User: What is the target?

Reply: It is a Complex 1 LYR protein domain-containing protein from Chloropicon, possibly just one domain of it. The binder is a nanobody, and its site lies mainly on the target's helices.

User: Here are the sequences, each numbered sequentially, without antibody numbering.

Target: MASSTQVGHLFRQYMRAAQKFPDVNVREFLKRRGREEFRKHANETDGTKLKKIITEGEKSIAMIERTSLVYGIYAPKHPSVLMK

Starting nanobody: QVQLVESGGGSVQAGGSLRLSCAASGNTLFTVAMGWFRQGPGKEREGVASIDFPRSKTYYTDSVKGRFTISQDNAKNTIYLQMNSLKPEDTAMYFCAGAFLGGNNILSPSEMDYWGRGTQVTVSS

Here is the predicted structure of the unmutated complex.
Amino acid sequence: MASSTQVGHLFRQYMRAAQKFPDVNVREFLKRRGREEFRKHANETDGTKLKKIITEGEKSIAMIERTSLVYGIYAPKHPSVLMK
Amino acid sequence: QVQLVESGGGSVQAGGSLRLSCAASGNTLFTVAMGWFRQGPGKEREGVASIDFPRSKTYYTDSVKGRFTISQDNAKNTIYLQMNSLKPEDTAMYFCAGAFLGGNNILSPSEMDYWGRGTQVTVSS
Repeated sequence: MASSTQVGHLFRQYMRAAQKFPDVNVREFLKRRGREEFRKHANETDGTKLKKIITEGEKSIAMIERTSLVYGIYAPKHPSVLMK
Repeated sequence: QVQLVESGGGSVQAGGSLRLSCAASGNTLFTVAMGWFRQGPGKEREGVASIDFPRSKTYYTDSVKGRFTISQDNAKNTIYLQMNSLKPEDTAMYFCAGAFLGGNNILSPSEMDYWGRGTQVTVSS
């Protein structure tokens, strides 16, 4: 059962995941977008909509974690690193 | 997932102005770039203007610099294209597009992951 307490917990999980993103511009962008998105749902009381918010948020956290891993492996290892 | 809805197209005489809007809905958390693309009759789709959101940078194709301005409304996940001094060669179907953790060239159609259905702009002599 979805609730406002679960949404608050989800938001904190989202912010922790976003903070781990290696590129500072993308990290701060994800944090800004997350604050805006969770603010839109601050007064939501409909259980069906709350469940959808929780489900989408969980997918977003998983996506951040997967993408930050690929981003860290992929971007820093490009040949251009040999130049200063 | 992400839906893009364009509006603001129409017919205008050369020298006129139009303002296009593109509203993004759905899970936009990972849309790191949005832009405007256009396709004239029998031509390939080409980039017109785009925004890199994390870096707050805008890009324009040379043929529209000084005439077109891309902008955003941070509160509404909406971008705009202000088109001034329109020319007949600007006649095209204009598409909004967005990139999911996008690549290096956000004026390239191949770097975009989400597309709107387009809005027609017709500029008469």

How do they meet?

Reply: The nanobody's CDR1 loop lies against target Tyr14, Phe29, Leu30, Arg33, Ser60, Met63 and Ile64. CDR2 covers target Asp23, Asn25, Val26 and Phe29, while CDR3 reaches Met63 and Thr67. All structures and binding changes here are computed, not measured. Each design is compared with the parent sequence, the best so far.

User: What does F100Q/N104R do in CDR3?

Reply: The modelled interface improves, and this becomes the parent sequence. Binder Phe100 rests against target Met63, which glutamine only grazes. Binder Asn104 has no steady contact, while arginine brushes target Lys84. The pose also shifts, and these faint contacts explain neither the gain nor which mutation supplies it.

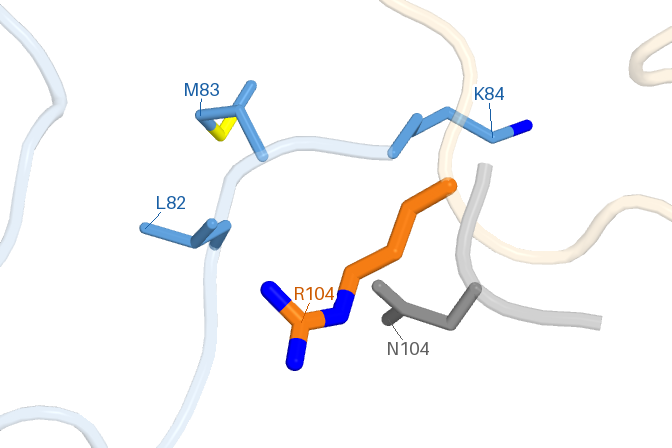
N104R beside target Leu82, Met83 and Lys84, with the old side chain gray, the new one orange and target residues blue. Only one of the repeated predictions is pictured each time, with dashes for its possible hydrogen bonds; a bond that most other predictions lack is treated as absent in the text.

User: And T28I, in CDR1?

Reply: The prediction is essentially unchanged, so Thr28 stays. Isoleucine keeps the backbone hydrogen bond to target Arg33 and also leans on that residue. The pose moves and binder Asn105 meets target Met83, without net benefit.

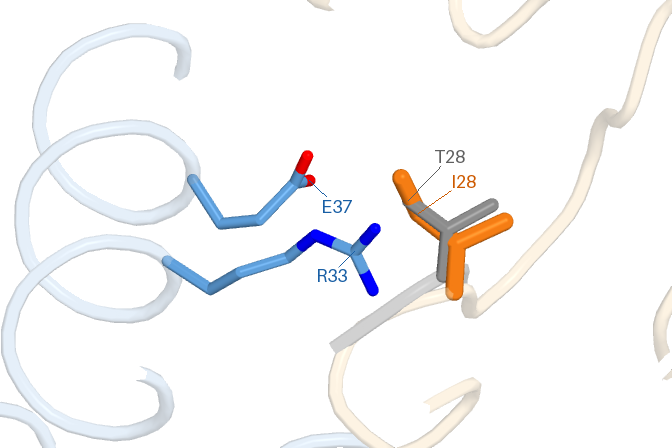
T28I beside target Arg33 and Glu37.

User: What about F30D, also in CDR1?

Reply: It comes out far ahead in the prediction and is kept. Binder Phe30 sits against target Leu30, Ser60, Met63 and Ile64, whereas aspartate touches only Ser60 and Met63. In the shifted pose, binder Leu29 leaves target Arg33, but binder Gln1 and Asn27 gain hydrogen bonds to target Glu56. The smaller, polar side chain may let the loop settle more favorably.

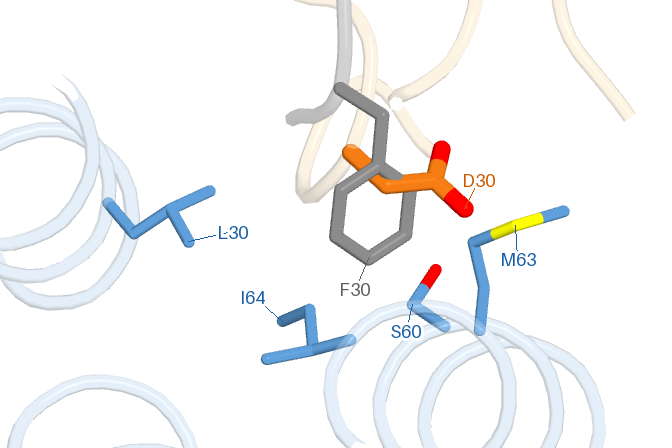
F30D among target Leu30, Ser60, Met63 and Ile64.

User: How does F53L fare in CDR2?

Reply: The modelled interface deteriorates, so Phe53 stays. Both side chains contact target Phe29, and binder Leu29 regains target Arg33. The contacts show no loss, though branched leucine may fit the target's ring less well.

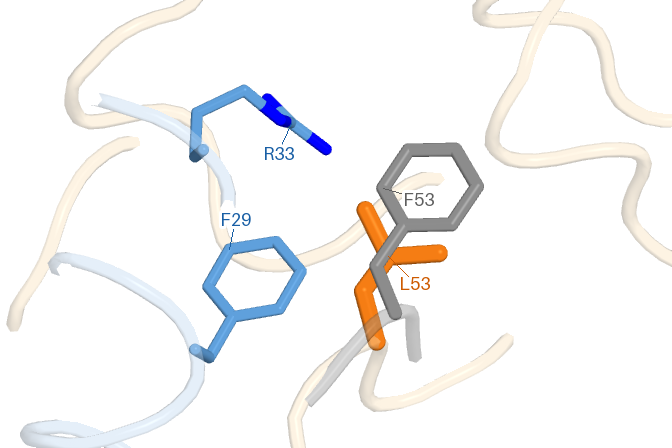
F53L beside target Phe29 and Arg33.

User: What happens with T31K/G102D?

Reply: This design falls far behind in the prediction and is dropped. In the parent sequence, Thr31 in CDR1 makes a backbone hydrogen bond to target Arg33, and Gly102 in CDR3 skims target Thr67. The variant has no reliable pose. Lysine might repel Arg33, or aspartate might crowd the loop, but their effects cannot be separated.

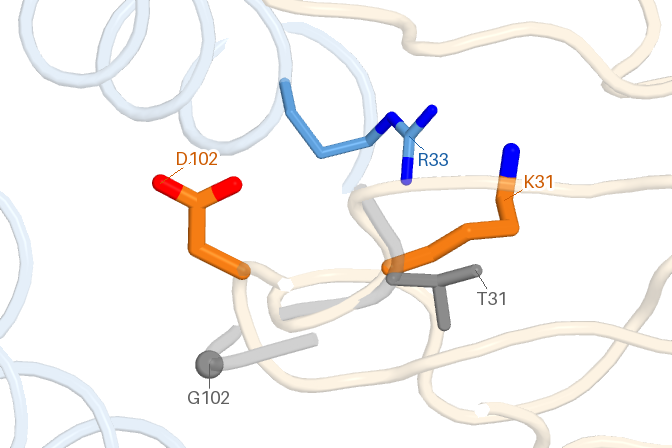
T31K/G102D laid onto the parent's pose, with target Arg33.

User: And T28I now that the binder carries Asp30?

Reply: This time the modelled interface improves, and Ile28 is carried forward. The backbone bond to target Arg33 persists, and in a shifted pose isoleucine lies against both Arg33 and Glu37. Charged side chains have nonpolar stems that can support such packing. F30D may have positioned the loop to use them.

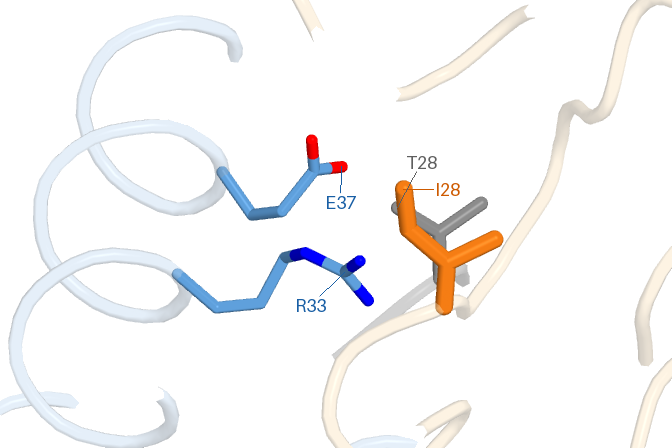
T28I beside target Arg33 and Glu37.

User: What does I28R do there?

Reply: It comes out level in the prediction, and Ile28 remains. Arginine keeps the contacts with target Arg33 and trades packing on Glu37 for a salt bridge. Binder Asn74 and Asn77 gain hydrogen bonds to target Glu36 and Lys40, respectively. However, the new positive charge sits near target Arg33 and Lys40, and repulsion may cancel the gains.

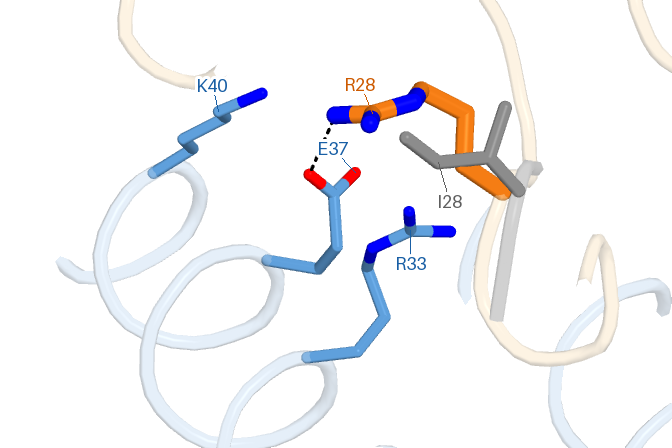
I28R among target Arg33, Glu37 and Lys40.

User: How about V32A/P54G, in CDR1 and CDR2?

Reply: The modelled interface deteriorates sharply, and neither mutation is kept. Binder Val32 contacts target Phe29, while binder Pro54 covers target Asn25, Val26 and Phe29. The variant cannot be placed with confidence. Shrinking both plausibly strips the cover from Phe29, and glycine may loosen CDR2.

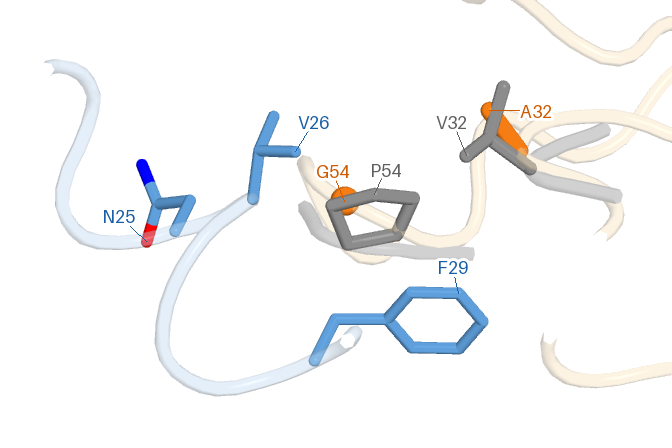
V32A/P54G laid onto the parent's pose, with target Asn25, Val26 and Phe29.

User: What about G103V in CDR3?

Reply: It comes out ahead in the prediction and joins the parent sequence. Glycine has no steady contact, but valine nestles against Val81 in the target's C-terminal loop, and their backbones form a hydrogen bond. Valine favors an extended backbone, which may help this pairing. The pose shifts, and binder Asp30 gains a hydrogen bond to target Ser60.

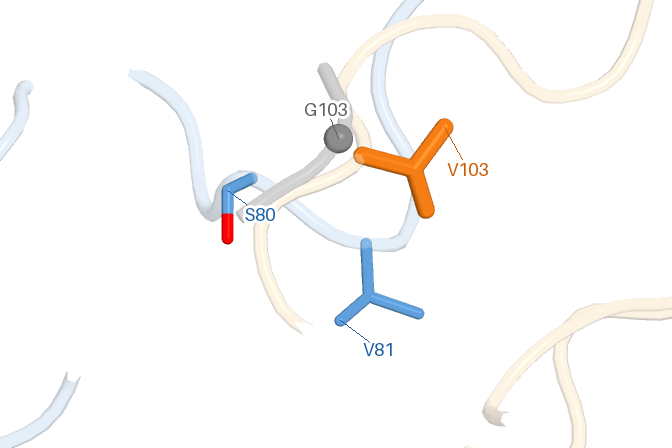
G103V beside target Ser80 and Val81.

User: And V32G/L107F?

Reply: The prediction is much poorer, so both are discarded. In the parent sequence, Val32 touches target Phe29 and Val81, and Leu107 in CDR3 touches target Lys84. No dependable pose emerges for the variant. Losing valine could leave a hollow, though the bulkier Phe107 may also matter.

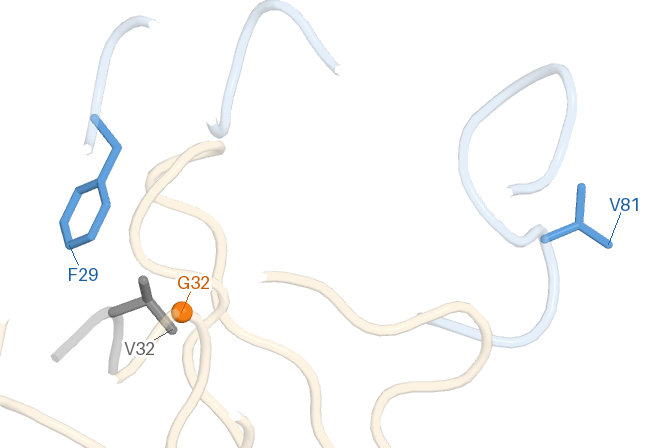
V32G beside target Phe29 and Val81.

User: What does Y59D do in CDR2?

Reply: The modelled interface holds steady, and Tyr59 is retained. Neither residue makes lasting contact with the target, which probably explains why the added charge matters so little.

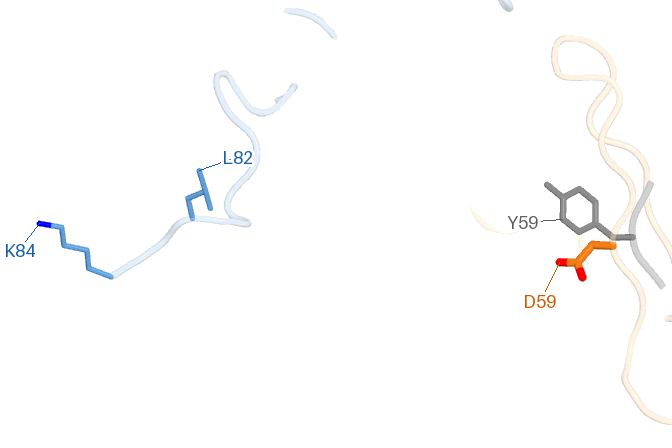
Y59D with target Leu82 and Lys84.

User: What if D30F restores the original residue?

Reply: The modelled interface deteriorates greatly, so Asp30 stays. Phenylalanine contacts target Leu30, Met63, Ile64 and Thr67, and other contacts appear, including binder Leu101 with target Val26. But the hydrogen bond from position 30 to target Ser60 disappears, as do those from binder Gln1 and Asn27 to target Glu56. Extra hydrophobic contact seems a poor trade for this polar network.

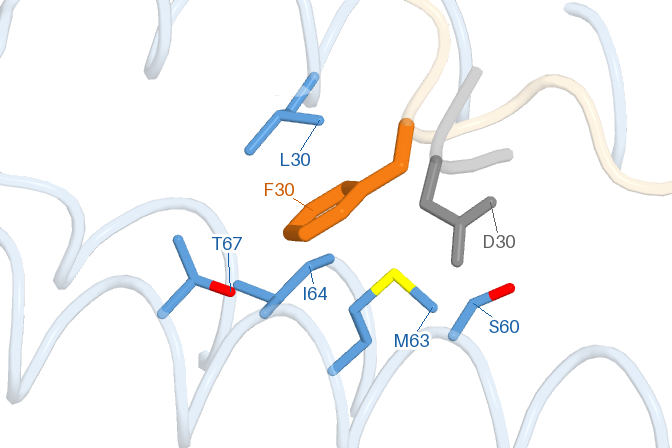
D30F among target Leu30, Ser60, Met63, Ile64 and Thr67.

User: How does N27H/Y59H fare?

Reply: It comes out behind in the prediction and is set aside. Binder Asn27 hydrogen bonds to target Ser60 and the backbone of Glu56, whereas histidine merely rests on Glu56. Binder His59 gains a bond to the backbone of target Met83. Losing asparagine's bonds is the likelier cost, though neither mutation is tested alone.

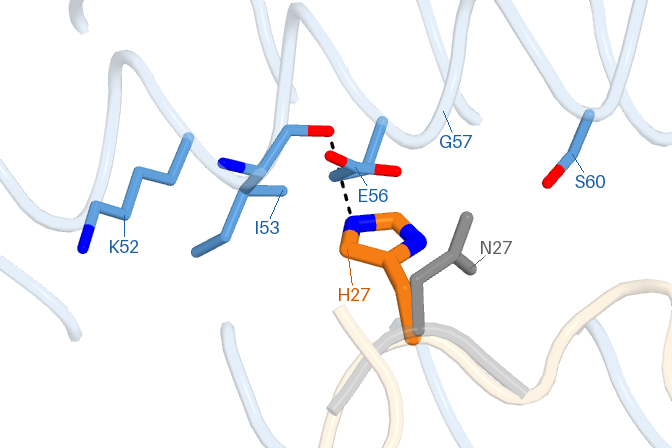
N27H among target Lys52, Ile53, Glu56, Gly57 and Ser60.

User: What about T31A?

Reply: The modelled interface worsens, and Thr31 stays. Alanine preserves the backbone bond to target Arg33. The losses lie elsewhere: binder Asp30 no longer hydrogen bonds to target Ser60, and binder Gln100 leaves target Met63.

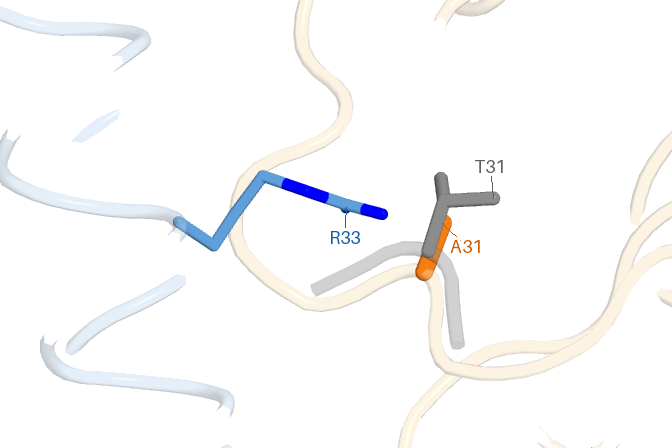
T31A beside target Arg33.

User: And T31I?

Reply: It also trails in the prediction and is not kept. The bond to target Arg33 survives, but binder Asp30 loses target Ser60 altogether, and binder Gln100 again leaves target Met63. Since smaller and larger nonpolar replacements both cost something, threonine's hydroxyl may help shape the loop.

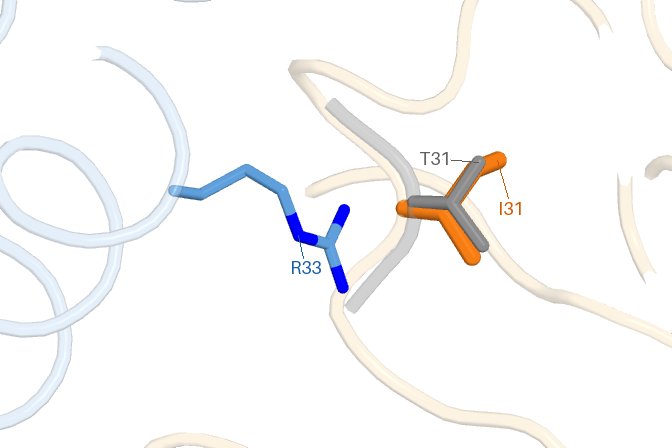
T31I beside target Arg33.

User: What does F53M do?

Reply: The prediction barely moves, so Phe53 remains. Methionine contacts target Phe29 just as phenylalanine does. An aromatic ring therefore seems optional, and flexible methionine may adapt where leucine, in an earlier parent sequence, does not.

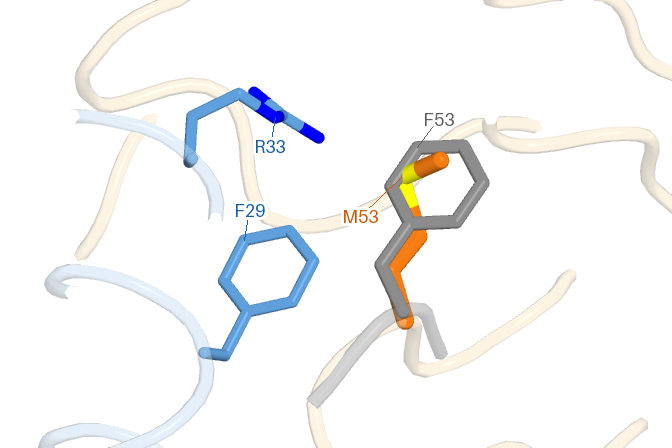
F53M beside target Phe29 and Arg33.

User: How about I28V/L101G?

Reply: The modelled interface deteriorates substantially, and the design is dropped. Valine keeps isoleucine's contacts with target Arg33 and Glu37. In CDR3, Leu101 lies against target Phe21, Ile64 and Thr67, while glycine only brushes target Lys84. Binder Asp30 loses its bond to target Ser60, and binder Val32 and Gln100 leave target Phe29 and Met63. This suggests that Leu101 is an anchor, although the pair does not isolate it.

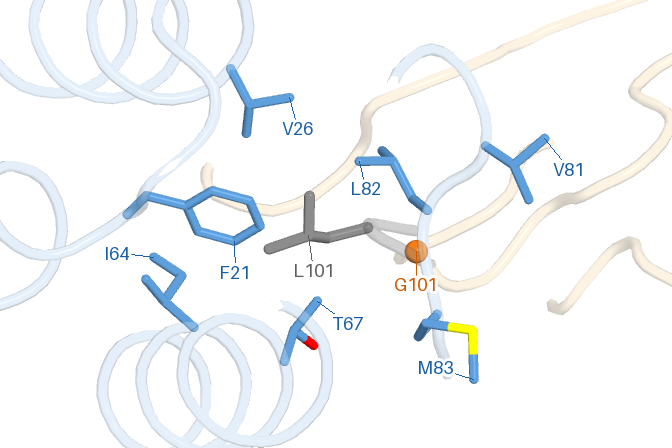
L101G with target Phe21, Val26, Ile64, Thr67 and Val81.

User: And F53L/Q100E?

Reply: It lands far behind in the prediction, leaving the parent sequence unchanged. Binder Phe53 and Gln100 contact target Phe29 and Met63, respectively, but the variant's pose is too uncertain to read. F53L alone is unfavorable in an earlier parent sequence, and a charge beside nonpolar Met63 may add to the cost.

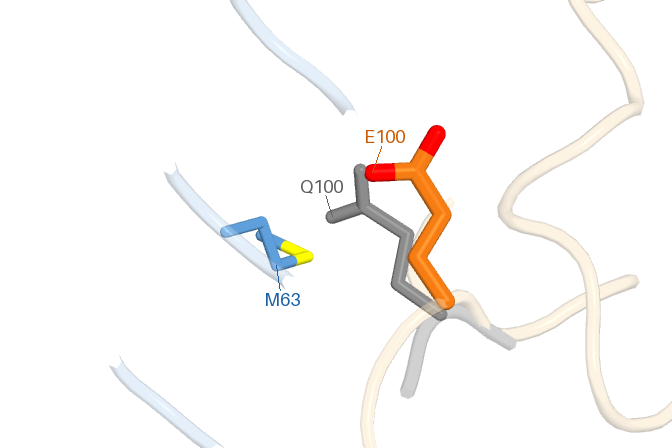
Q100E laid onto the parent's pose, with target Met63.

User: What happens with N27S/I28S?

Reply: The modelled interface suffers badly, and neither serine is kept. Binder Ser27 touches target Glu56 but lacks asparagine's hydrogen bonds. Binder Ser28 keeps the backbone bond to target Arg33 but loses the packing on Arg33 and Glu37. The pose shifts, and binder Asp30 loses its bond to target Ser60. Serine may be too short for either role.

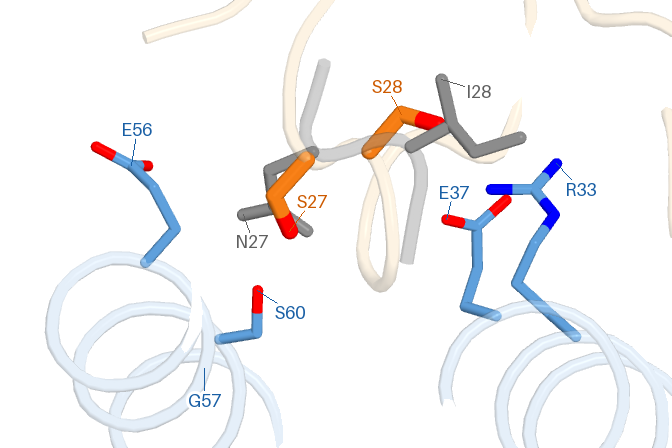
N27S/I28S among target Arg33, Glu37, Glu56, Gly57 and Ser60.

User: Which design is best overall?

Reply: The one carrying T28I/F30D/F100Q/G103V/N104R. It comes out far ahead of the start in the prediction, with a confidently modelled interface.

Its sequence is: QVQLVESGGGSVQAGGSLRLSCAASGNILDTVAMGWFRQGPGKEREGVASIDFPRSKTYYTDSVKGRFTISQDNAKNTIYLQMNSLKPEDTAMYFCAGAQLGVRNILSPSEMDYWGRGTQVTVSS

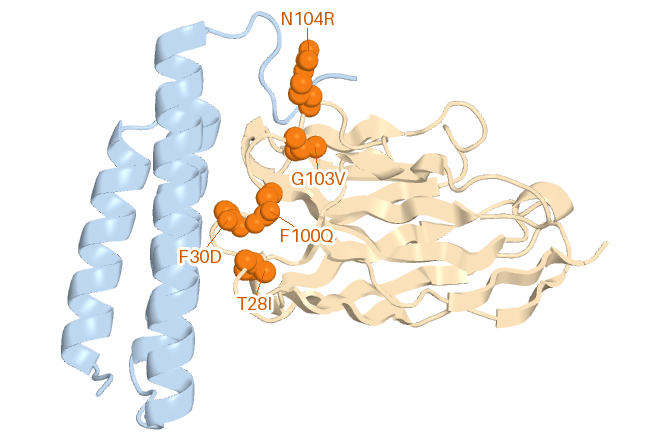
The whole final complex, with the target pale blue, the binder pale orange and side chains that differ from the start as orange spheres.

User: So what does this target want from a binder?

Reply: In CDR1, the predictions favor polar Asn27 and Asp30 facing target Glu56 and Ser60, with Thr31 alongside. Position 28 suits isoleucine against target Arg33 and Glu37, with arginine doing about as well. Binder Leu29, never varied, sits against target Tyr14 and Phe38.

Around target Phe29, they favor nonpolar cover from binder Val32, Pro54 and phenylalanine or methionine at 53. Nearby, binder Arg55, also never varied, forms a salt bridge with target Asp23. In CDR3, they favor Leu101 against target Phe21, Ile64 and Thr67, Gln100 beside Met63, and Val103 and Arg104 pairing backbones with target Val81 and Met83.

The predictions argue against phenylalanine at binder position 30, alanine or isoleucine at 31, and leucine at 53. They also discourage replacing Asn27 or shrinking Val32, Pro54 or Leu101, though that evidence comes only from paired mutations.